Interviewer: What is the target?

Designer: A bacterial protein containing a DUF3368 domain, paired here with a 78-residue minibinder. Every structure and every verdict on binding comes from computation rather than measurement.

Interviewer: The target's sequence is: MLIVSDTTPIITLMKMGHLDILKHLYGKVLIPNAVYMELTGNKEFVAEASQVMDSDFLEVEEVDNEIAVTILQEVSGLDAGESEAIVMANSRKADLLVMDEHKGRGVAKKMGLPITGTIGLLLKAFDEGMFTAGDIEECIEKLKETNVRISEGLFDIMREHIKE

The starting binder's sequence is: QEEEEDEEDEARALSEENREKVEMLLKFLRSNDSDNPEIRAFAQQFPSGTKSDRRERRRAFRAEFQELLEEDEDYEDF

Computed backbone of the complex, before any changes:
Amino acid sequence: MLIVSDTTPIITLMKMGHLDILKHLYGKVLIPNAVYMELTGNKEFVAEASQVMDSDFLEVEEVDNEIAVTILQEVSGLDAGESEAIVMANSRKADLLVMDEHKGRGVAKKMGLPITGTIGLLLKAFDEGMFTAGDIEECIEKLKETNVRISEGLFDIMREHIKE
Amino acid sequence: QEEEEDEEDEARALSEENREKVEMLLKFLRSNDSDNPEIRAFAQQFPSGTKSDRRERRRAFRAEFQELLEEDEDYEDF
Repeated sequence: MLIVSDTTPIITLMKMGHLDILKHLYGKVLIPNAVYMELTGNKEFVAEASQVMDSDFLEVEEVDNEIAVTILQEVSGLDAGESEAIVMANSRKADLLVMDEHKGRGVAKKMGLPITGTIGLLLKAFDEGMFTAGDIEECIEKLKETNVRISEGLFDIMREHIKE
Repeated sequence: QEEEEDEEDEARALSEENREKVEMLLKFLRSNDSDNPEIRAFAQQFPSGTKSDRRERRRAFRAEFQELLEEDEDYEDF
């Protein structure tokens, strides 16, 4: 199973203390070089950088089609990390792209790429018995405290999901 | 009257042209074909021209690209 991730889901999982769910769900996750540089190049997030560098399940890969990355950035306005993740997911025929940014998710859907986000990962972890309903409630509270823009409608969906 | 109709026809024709180019770019992106000569020429021209030309070009394509994205209705996916 081949998974590609963008920056934001990784940061969000790290801030909640749950980066390891990627290892447990998928074993290995590819990140393009632009995503790696975003995760490790910011002095404000030294602990996160160290966690990424020490990870044994985040693999850094170069994107195959740099022309596609350039074009996508220019016509869509996506940043380098998002653009490289989409292009990599497409070229590698990834089984899943993990991305939270609304425009990037729209591009991926238009390209026919299977996509999920941080919430989808948390709910999958719940479905597989890794989290209790109480754990998901704690995740919701942590998501509200981060600067991740998540609608109240999505929190309602999460709460309805864990009642099942 | 005729000027107004001509301007509407020109605006529609330009929008349709940009839409076709955006659809061609999406097809290229999906195909992962780095050797397409039309796409390589486009990529070389995209950073060219004056700052005003580049800004106008980006604005036009981003508007059509955004419209194409909004045709897919399920933005609340997770």

Where do they meet?

Designer: Mainly along two helical stretches of the target, Ile67 to Ser76 and His102 to Met111, which mix hydrophobic and charged side chains. The binder's three helices cover this surface, while its tail ends with Phe78 against the target's Ile119, Leu123 and Ile157.

Interviewer: Does Leu68Val improve binding, or is it a liability?

Designer: It improves predicted binding. Leu68, in the binder's third helix, leans on the target's Lys110 and hydrogen-bonds to it through the backbone. Valine keeps only the hydrogen bond, so the contacts don't explain the gain. This mutant becomes the best design so far.

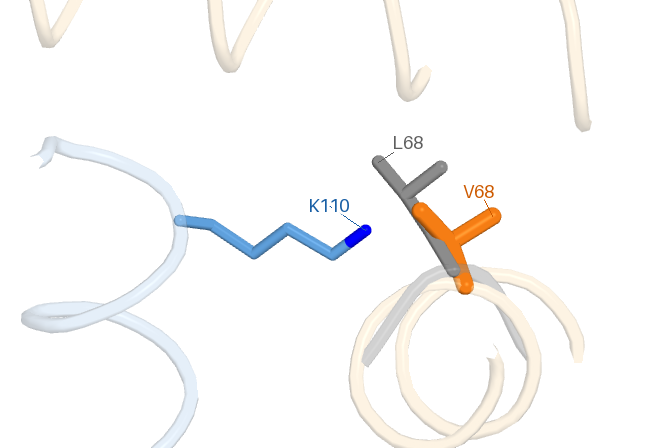
Leu68Val beside the target's Lys110, with the old side chain gray, the new one orange and target residues blue. Only one of the repeated predictions is pictured each time, with dashes for its possible hydrogen bonds; only those that persist from model to model count as bonds in the text.

Interviewer: Would Ser31Asp + Phe42Val bind more weakly than that design, or more strongly?

Designer: More weakly, the prediction says. Position 31 makes no lasting target contact either way. Phe42, in the second helix, rests on the target's Val75, which the shorter valine doesn't reach. That lost hydrophobic contact may be the cost, though neither substitution is tested alone.

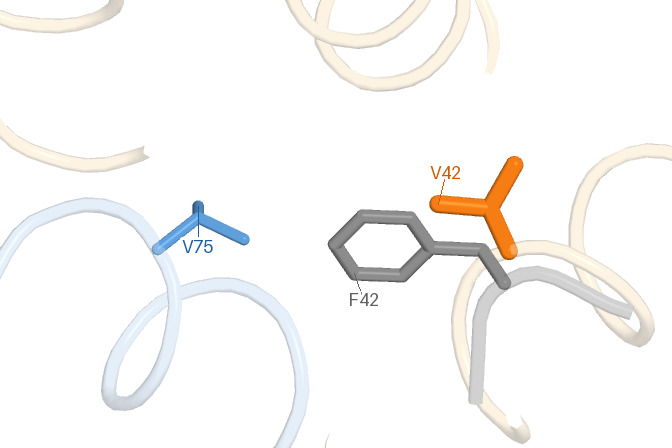
Phe42Val near the target's Val75.

Interviewer: Could you tell me whether Asp33Met + Leu69Phe + Tyr75Phe improves affinity?

Designer: No, predicted affinity drops sharply. The binder's Asp33 and Tyr75 only graze the target, whereas its Leu69 sits against the target's Val107 and Lys110. The mutant can't be placed reliably, so I can't describe new contacts or single out a cause.

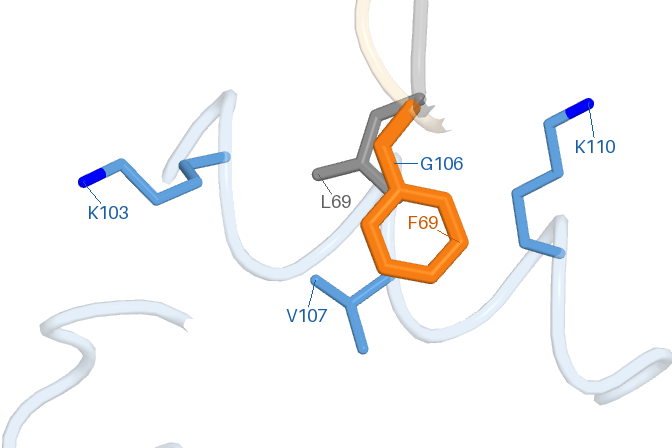
Leu69Phe with the target's Lys103, Gly106, Val107 and Lys110.

Interviewer: Does binding get worse or better with Phe46Leu + Phe78Gln?

Designer: Worse, in the model. The binder's Phe46 lies against the target's Glu74, while leucine just brushes Val75. In the tail, Phe78 nestles among the target's Ile119, Leu123, Leu154 and Ile157, with backbone hydrogen bonds to Thr116, Gly117 and Gly120. Glutamine retains only a faint touch on Leu154. A polar amide probably suits that greasy pocket poorly, but either substitution could contribute.

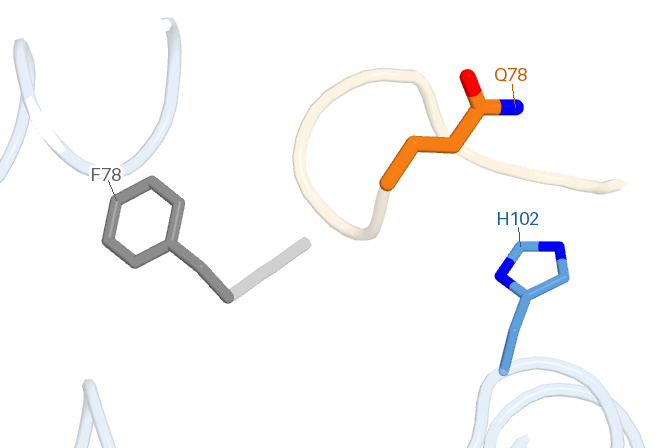
Phe78Gln with the target's His102, the old binder laid onto the new pose.

Interviewer: Is Phe46Leu alone a weaker or stronger partner for the target?

Designer: Weaker, the prediction suggests. Leucine only skims the target's Glu74 and Val75, and the binder's Phe42 and Arg62 lose their hold on Val75. New contacts with the target's Ile67 and Ile71 apparently don't compensate. With these neighbours, the larger ring seems to fill the space better.

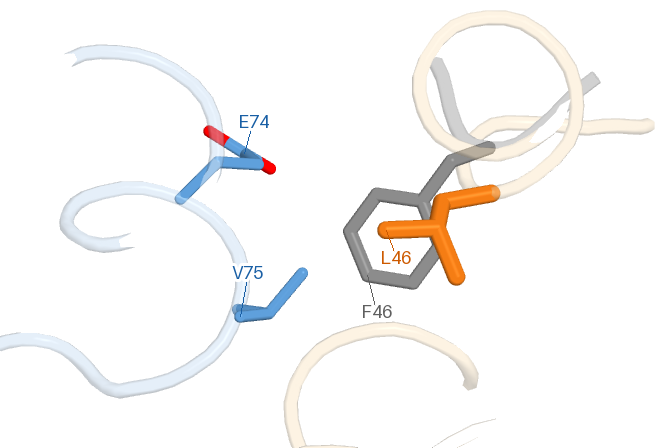
Phe46Leu beside the target's Glu74 and Val75.

Interviewer: Is Leu29Ile + Arg62Gln an improvement or a liability?

Designer: A predicted liability. Leu29, in the binder's first helix, contacts the target's Ala68 and Met111, and isoleucine adds Leu72. Arg62, in the third helix, hydrogen-bonds to the backbone of the target's Glu74 and lies along Val75, Ser76 and Gly77. The shorter glutamine keeps the bond but loses Gly77. This pair alone can't show which substitution is responsible.

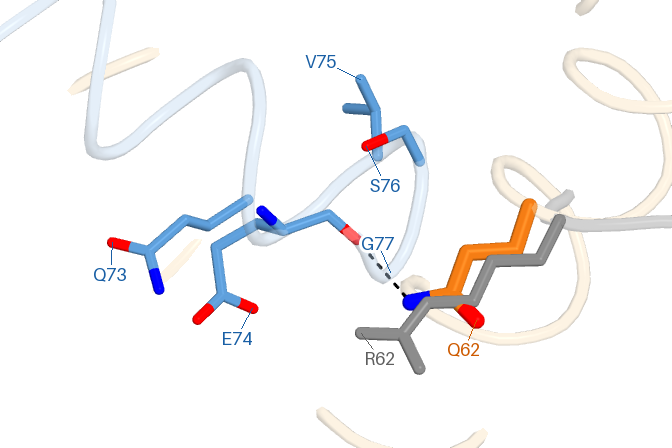
Arg62Gln along the target's Gln73 to Gly77.

Interviewer: Would Leu29Ile by itself bind more weakly or more strongly than the best design so far?

Designer: More weakly, by the computation. Isoleucine again reaches the target's Leu72, but the binder's Arg30 loses its hydrogen bond to the backbone of the target's Lys110. Branching close to the backbone may fit this spot less well. An added contact doesn't guarantee a better design.

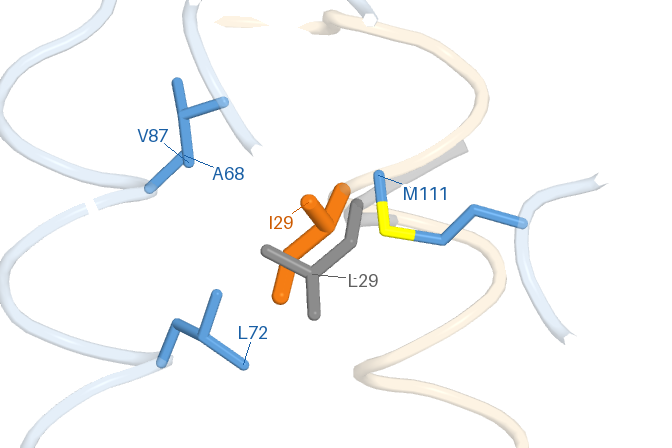
Leu29Ile among the target's Ala68, Leu72, Val87 and Met111.

Interviewer: Does Ser34Asn improve affinity?

Designer: No, predicted affinity is steady. Ser34, in the loop after the binder's first helix, has no consistent target contact, and asparagine only brushes the target's Asn65. Meanwhile the target's Val75 trades the binder's Phe65 for Phe46. The Leu68Val design stays ahead as the one to build on.

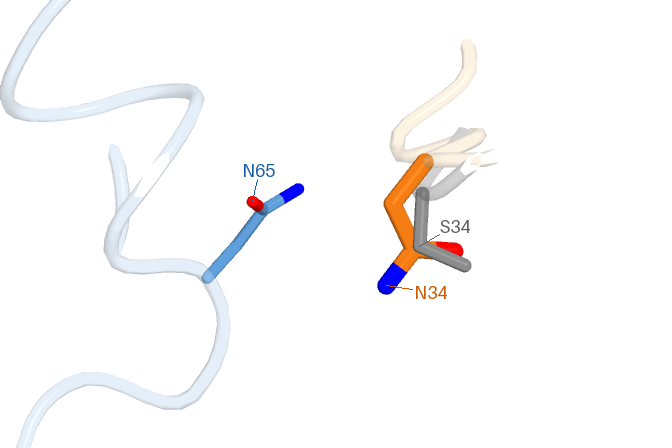
Ser34Asn near the target's Asn65.

Interviewer: Does binding get worse or better with Asn32Thr + Arg58His + Asp77Trp?

Designer: Much worse, as modelled. The binder's Asn32 hydrogen-bonds to the target's Asn65, Arg58 forms a salt bridge with Glu74, and Asp77 forms one with Lys109. Replacing all three disturbs polar pairings across the site, which may be why no trustworthy pose emerges. Their individual costs are unknown.

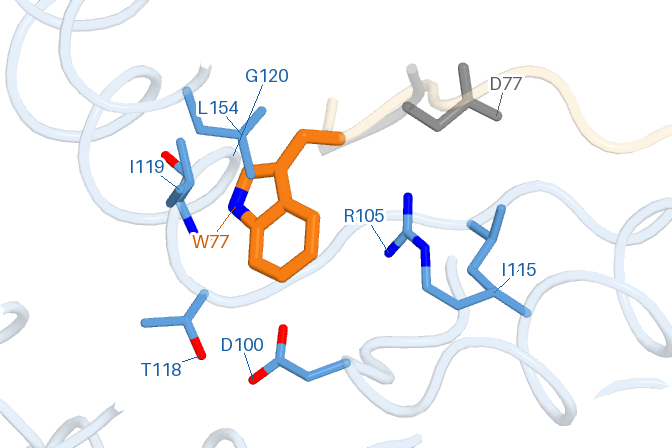
Asp77Trp with target residues including Asp100, Arg105, Ile115 and Ile119.

Interviewer: Is Leu25Phe + Arg62Leu + Leu69His a weaker or stronger partner?

Designer: Far weaker, it appears from the prediction. Beforehand, Leu25 meets the target's Ile71, Leu69 meets Val107 and Lys110, and Arg62 bonds to the Glu74 backbone. A leucine side chain can't make that bond, and histidine brings polarity to a hydrophobic contact. These are only possible reasons, since the mutant's placement is uncertain.

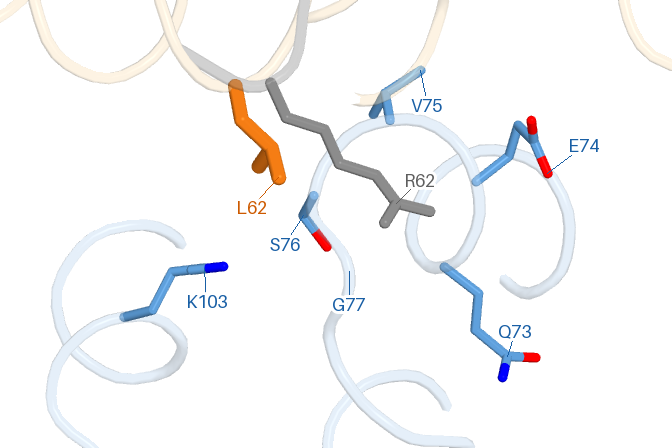
Arg62Leu by the target's Gln73 to Gly77 and Lys103, the mutant laid onto the earlier design's pose.

Interviewer: Does Leu29Ile + Arg62Gln + Tyr75Leu help binding or hurt it?

Designer: It's predicted to hurt. Ile29 trades the target's Ala68 for Leu72, Gln62 again falls short of Gly77, and Leu75 gives up tyrosine's slight touch on Lys109. The binder's Val68 also loses its backbone bond to Lys110. Leu29Ile is unfavorable alone, so the other two needn't be to blame.

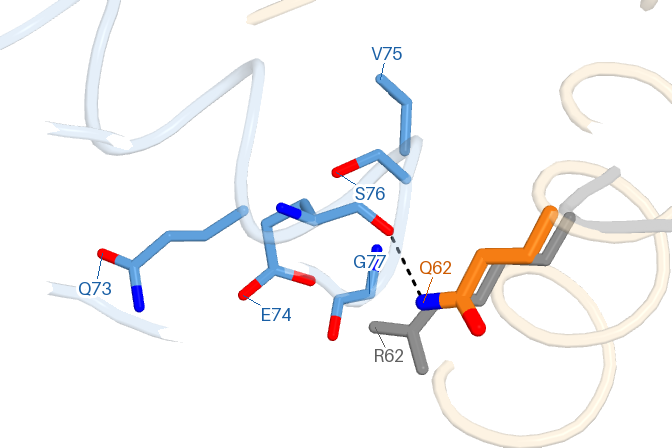
Arg62Gln beside the target's Gln73, Glu74, Val75, Ser76 and Gly77.

Interviewer: Would Phe46Trp bind more weakly or more strongly?

Designer: Probably neither; the predictions are roughly equal. Tryptophan keeps the contact with the target's Glu74, adds a hydrogen bond to it and reaches Val75. A larger aromatic seems tolerated, but those additions bring no clear benefit, and it isn't kept.

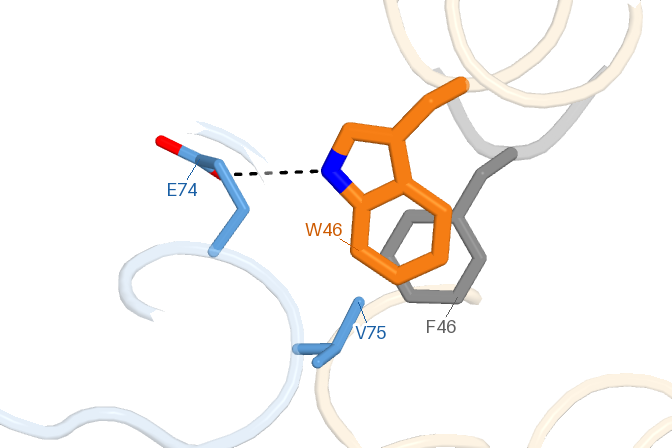
Phe46Trp against the target's Glu74 and Val75.

Interviewer: Can you tell me whether Ala43Leu + Phe46Leu + Pro47Arg improves affinity?

Designer: Yes, predicted affinity improves greatly. In the binder's second helix, neither Ala43 nor Pro47 has a stable target contact. Now Leu43 settles against the target's Thr70 and Ile71, and Arg47 forms a salt bridge with Glu74, while Leu46 only grazes Ile71 and Val75. The binder's Phe28 also gains Ile67 and Ile71.

Since Phe46Leu is unfavorable alone, I infer that its new neighbours drive the gain or change what position 46 needs. All three carry forward, with Val68, in the best design so far.

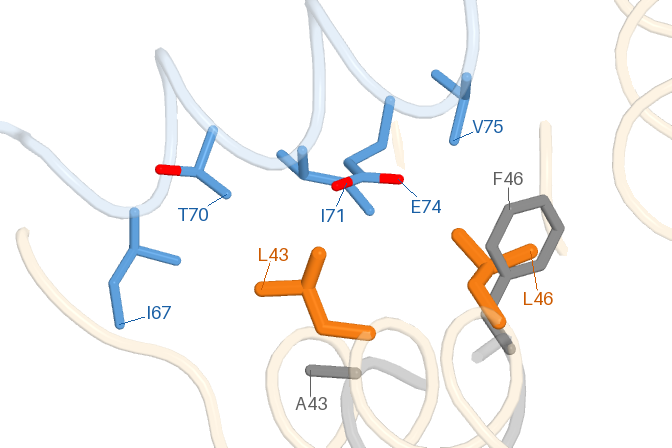
Ala43Leu and Phe46Leu facing the target's Ile67, Thr70, Ile71, Glu74 and Val75.

Interviewer: Does binding get worse or better with Val22Phe?

Designer: Much worse, according to the model. Neither side chain at this first-helix position engages the target, so direct contacts don't explain it. Elsewhere some contacts form, while the binder's Asp35 leaves Ile67 and Val68 loses its bond to Lys110. The bulky ring might disturb the binder's own packing.

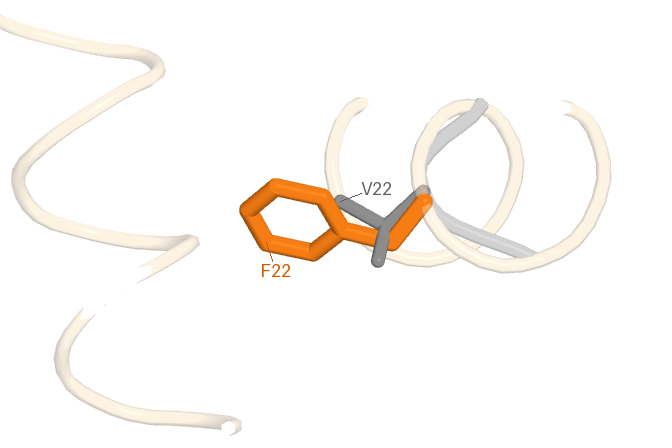
Val22Phe, with no target residue close enough to be drawn.

Interviewer: Is Glu73Asp a weaker or stronger partner?

Designer: Apparently neither, as computed. In the binder's tail, both acids hydrogen-bond to the target's His102, so the shorter one seems to do the same job. Glu73 stays.

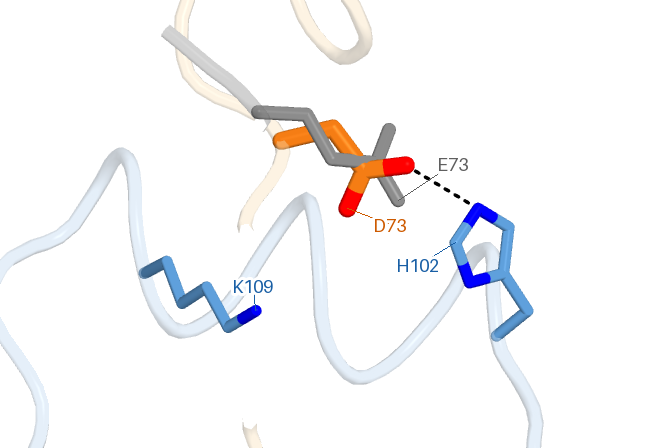
Glu73Asp near the target's His102 and Lys109.

Interviewer: Is Leu69Phe alone an improvement or a liability?

Designer: A liability in the prediction. Leucine contacts the target's Val107 and Lys110, whereas phenylalanine keeps only Val107. The flat, rigid ring may fit this helix surface less well. That is consistent with both earlier mutants that replace Leu69, though those carry other substitutions.

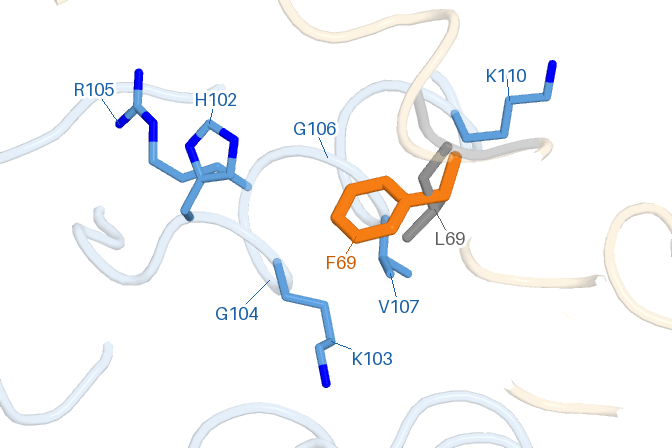
Leu69Phe along the target's His102 to Val107 and Lys110.

Interviewer: Would Lys21Val + Ser34Asn bind more weakly or more strongly?

Designer: It's expected to bind more weakly. Position 21 stays off the target, and Asn34, like serine, only skims Asn65 and Ile67, adding a faint touch on Asp64. The binder's Leu26, Phe28 and Asp35 lose contacts. Ser34Asn is neutral in the earlier design, so I suspect Lys21Val, perhaps because valine favors helices less, but it isn't isolated.

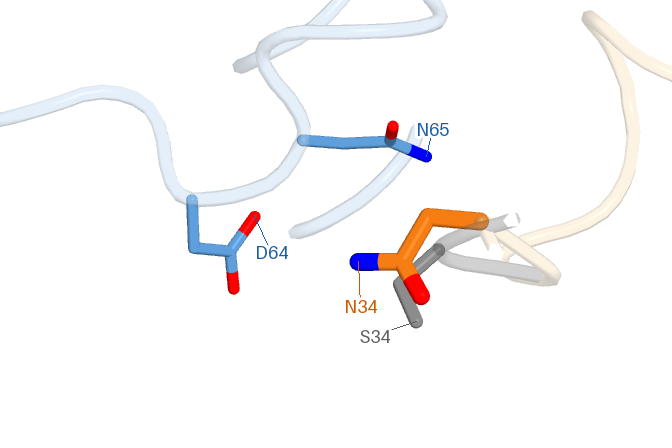
Ser34Asn near the target's Asp64 and Asn65.

Interviewer: Does Leu29Phe + Arg58Glu improve affinity?

Designer: Yes, modelled affinity improves, and both are kept. Phe29 retains leucine's contacts with the target's Ala68 and Met111 and its backbone bond to Asn90, then extends to Ile71, Leu72 and Val75. Arg58 by now hardly touches the target's Glu74, and Glu58 puts a like charge near it, which is normally unfavorable. Fuller hydrophobic packing by Phe29 is the plausible explanation, though the two aren't separated.

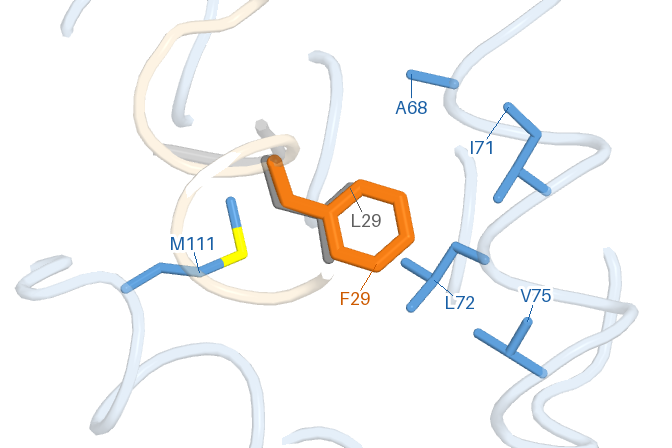
Leu29Phe among the target's Ala68, Ile71, Leu72, Val75 and Met111.

Interviewer: Which design is best overall?

Designer: That one, carrying Leu29Phe + Ala43Leu + Phe46Leu + Pro47Arg + Arg58Glu + Leu68Val. Its predicted binding is far better than the starting binder's, and its interface is modelled with confidence.

Its sequence is: QEEEEDEEDEARALSEENREKVEMLLKFFRSNDSDNPEIRAFLQQLRSGTKSDRRERERAFRAEFQEVLEEDEDYEDF

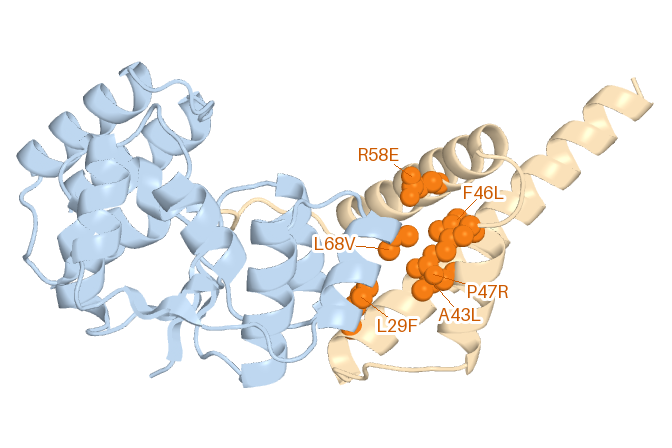
The whole final complex, target pale blue and binder pale orange, with side chains that differ from the start as orange spheres.

Interviewer: So what does this target want from a binder?

Designer: The predictions favor hydrophobic cover over the target's Ala68, Ile71, Leu72, Val75 and Met111, supplied by the binder's Phe29, Leu43 and Phe65. They favor leucine at binder position 69 against Val107, and the best design keeps Phe78 in the pocket by Ile119.

Around those sit polar partners. The binder's Arg47 pairs with the target's Glu74, Arg30 and Arg62 bond to the target's backbone, and Asn32 meets Asn65. The acidic Asp72, Glu73 and Asp77 face His102, Arg105, Lys109 and Lys110. Many of these roles rest on modelled contacts or combined substitutions, so they are less certain.

In the binder, the predictions argue against isoleucine at 29, phenylalanine at 22 or 69, and probably a polar residue at 78. They favor a large aromatic at 46 unless Leu43 and Arg47 accompany the leucine there.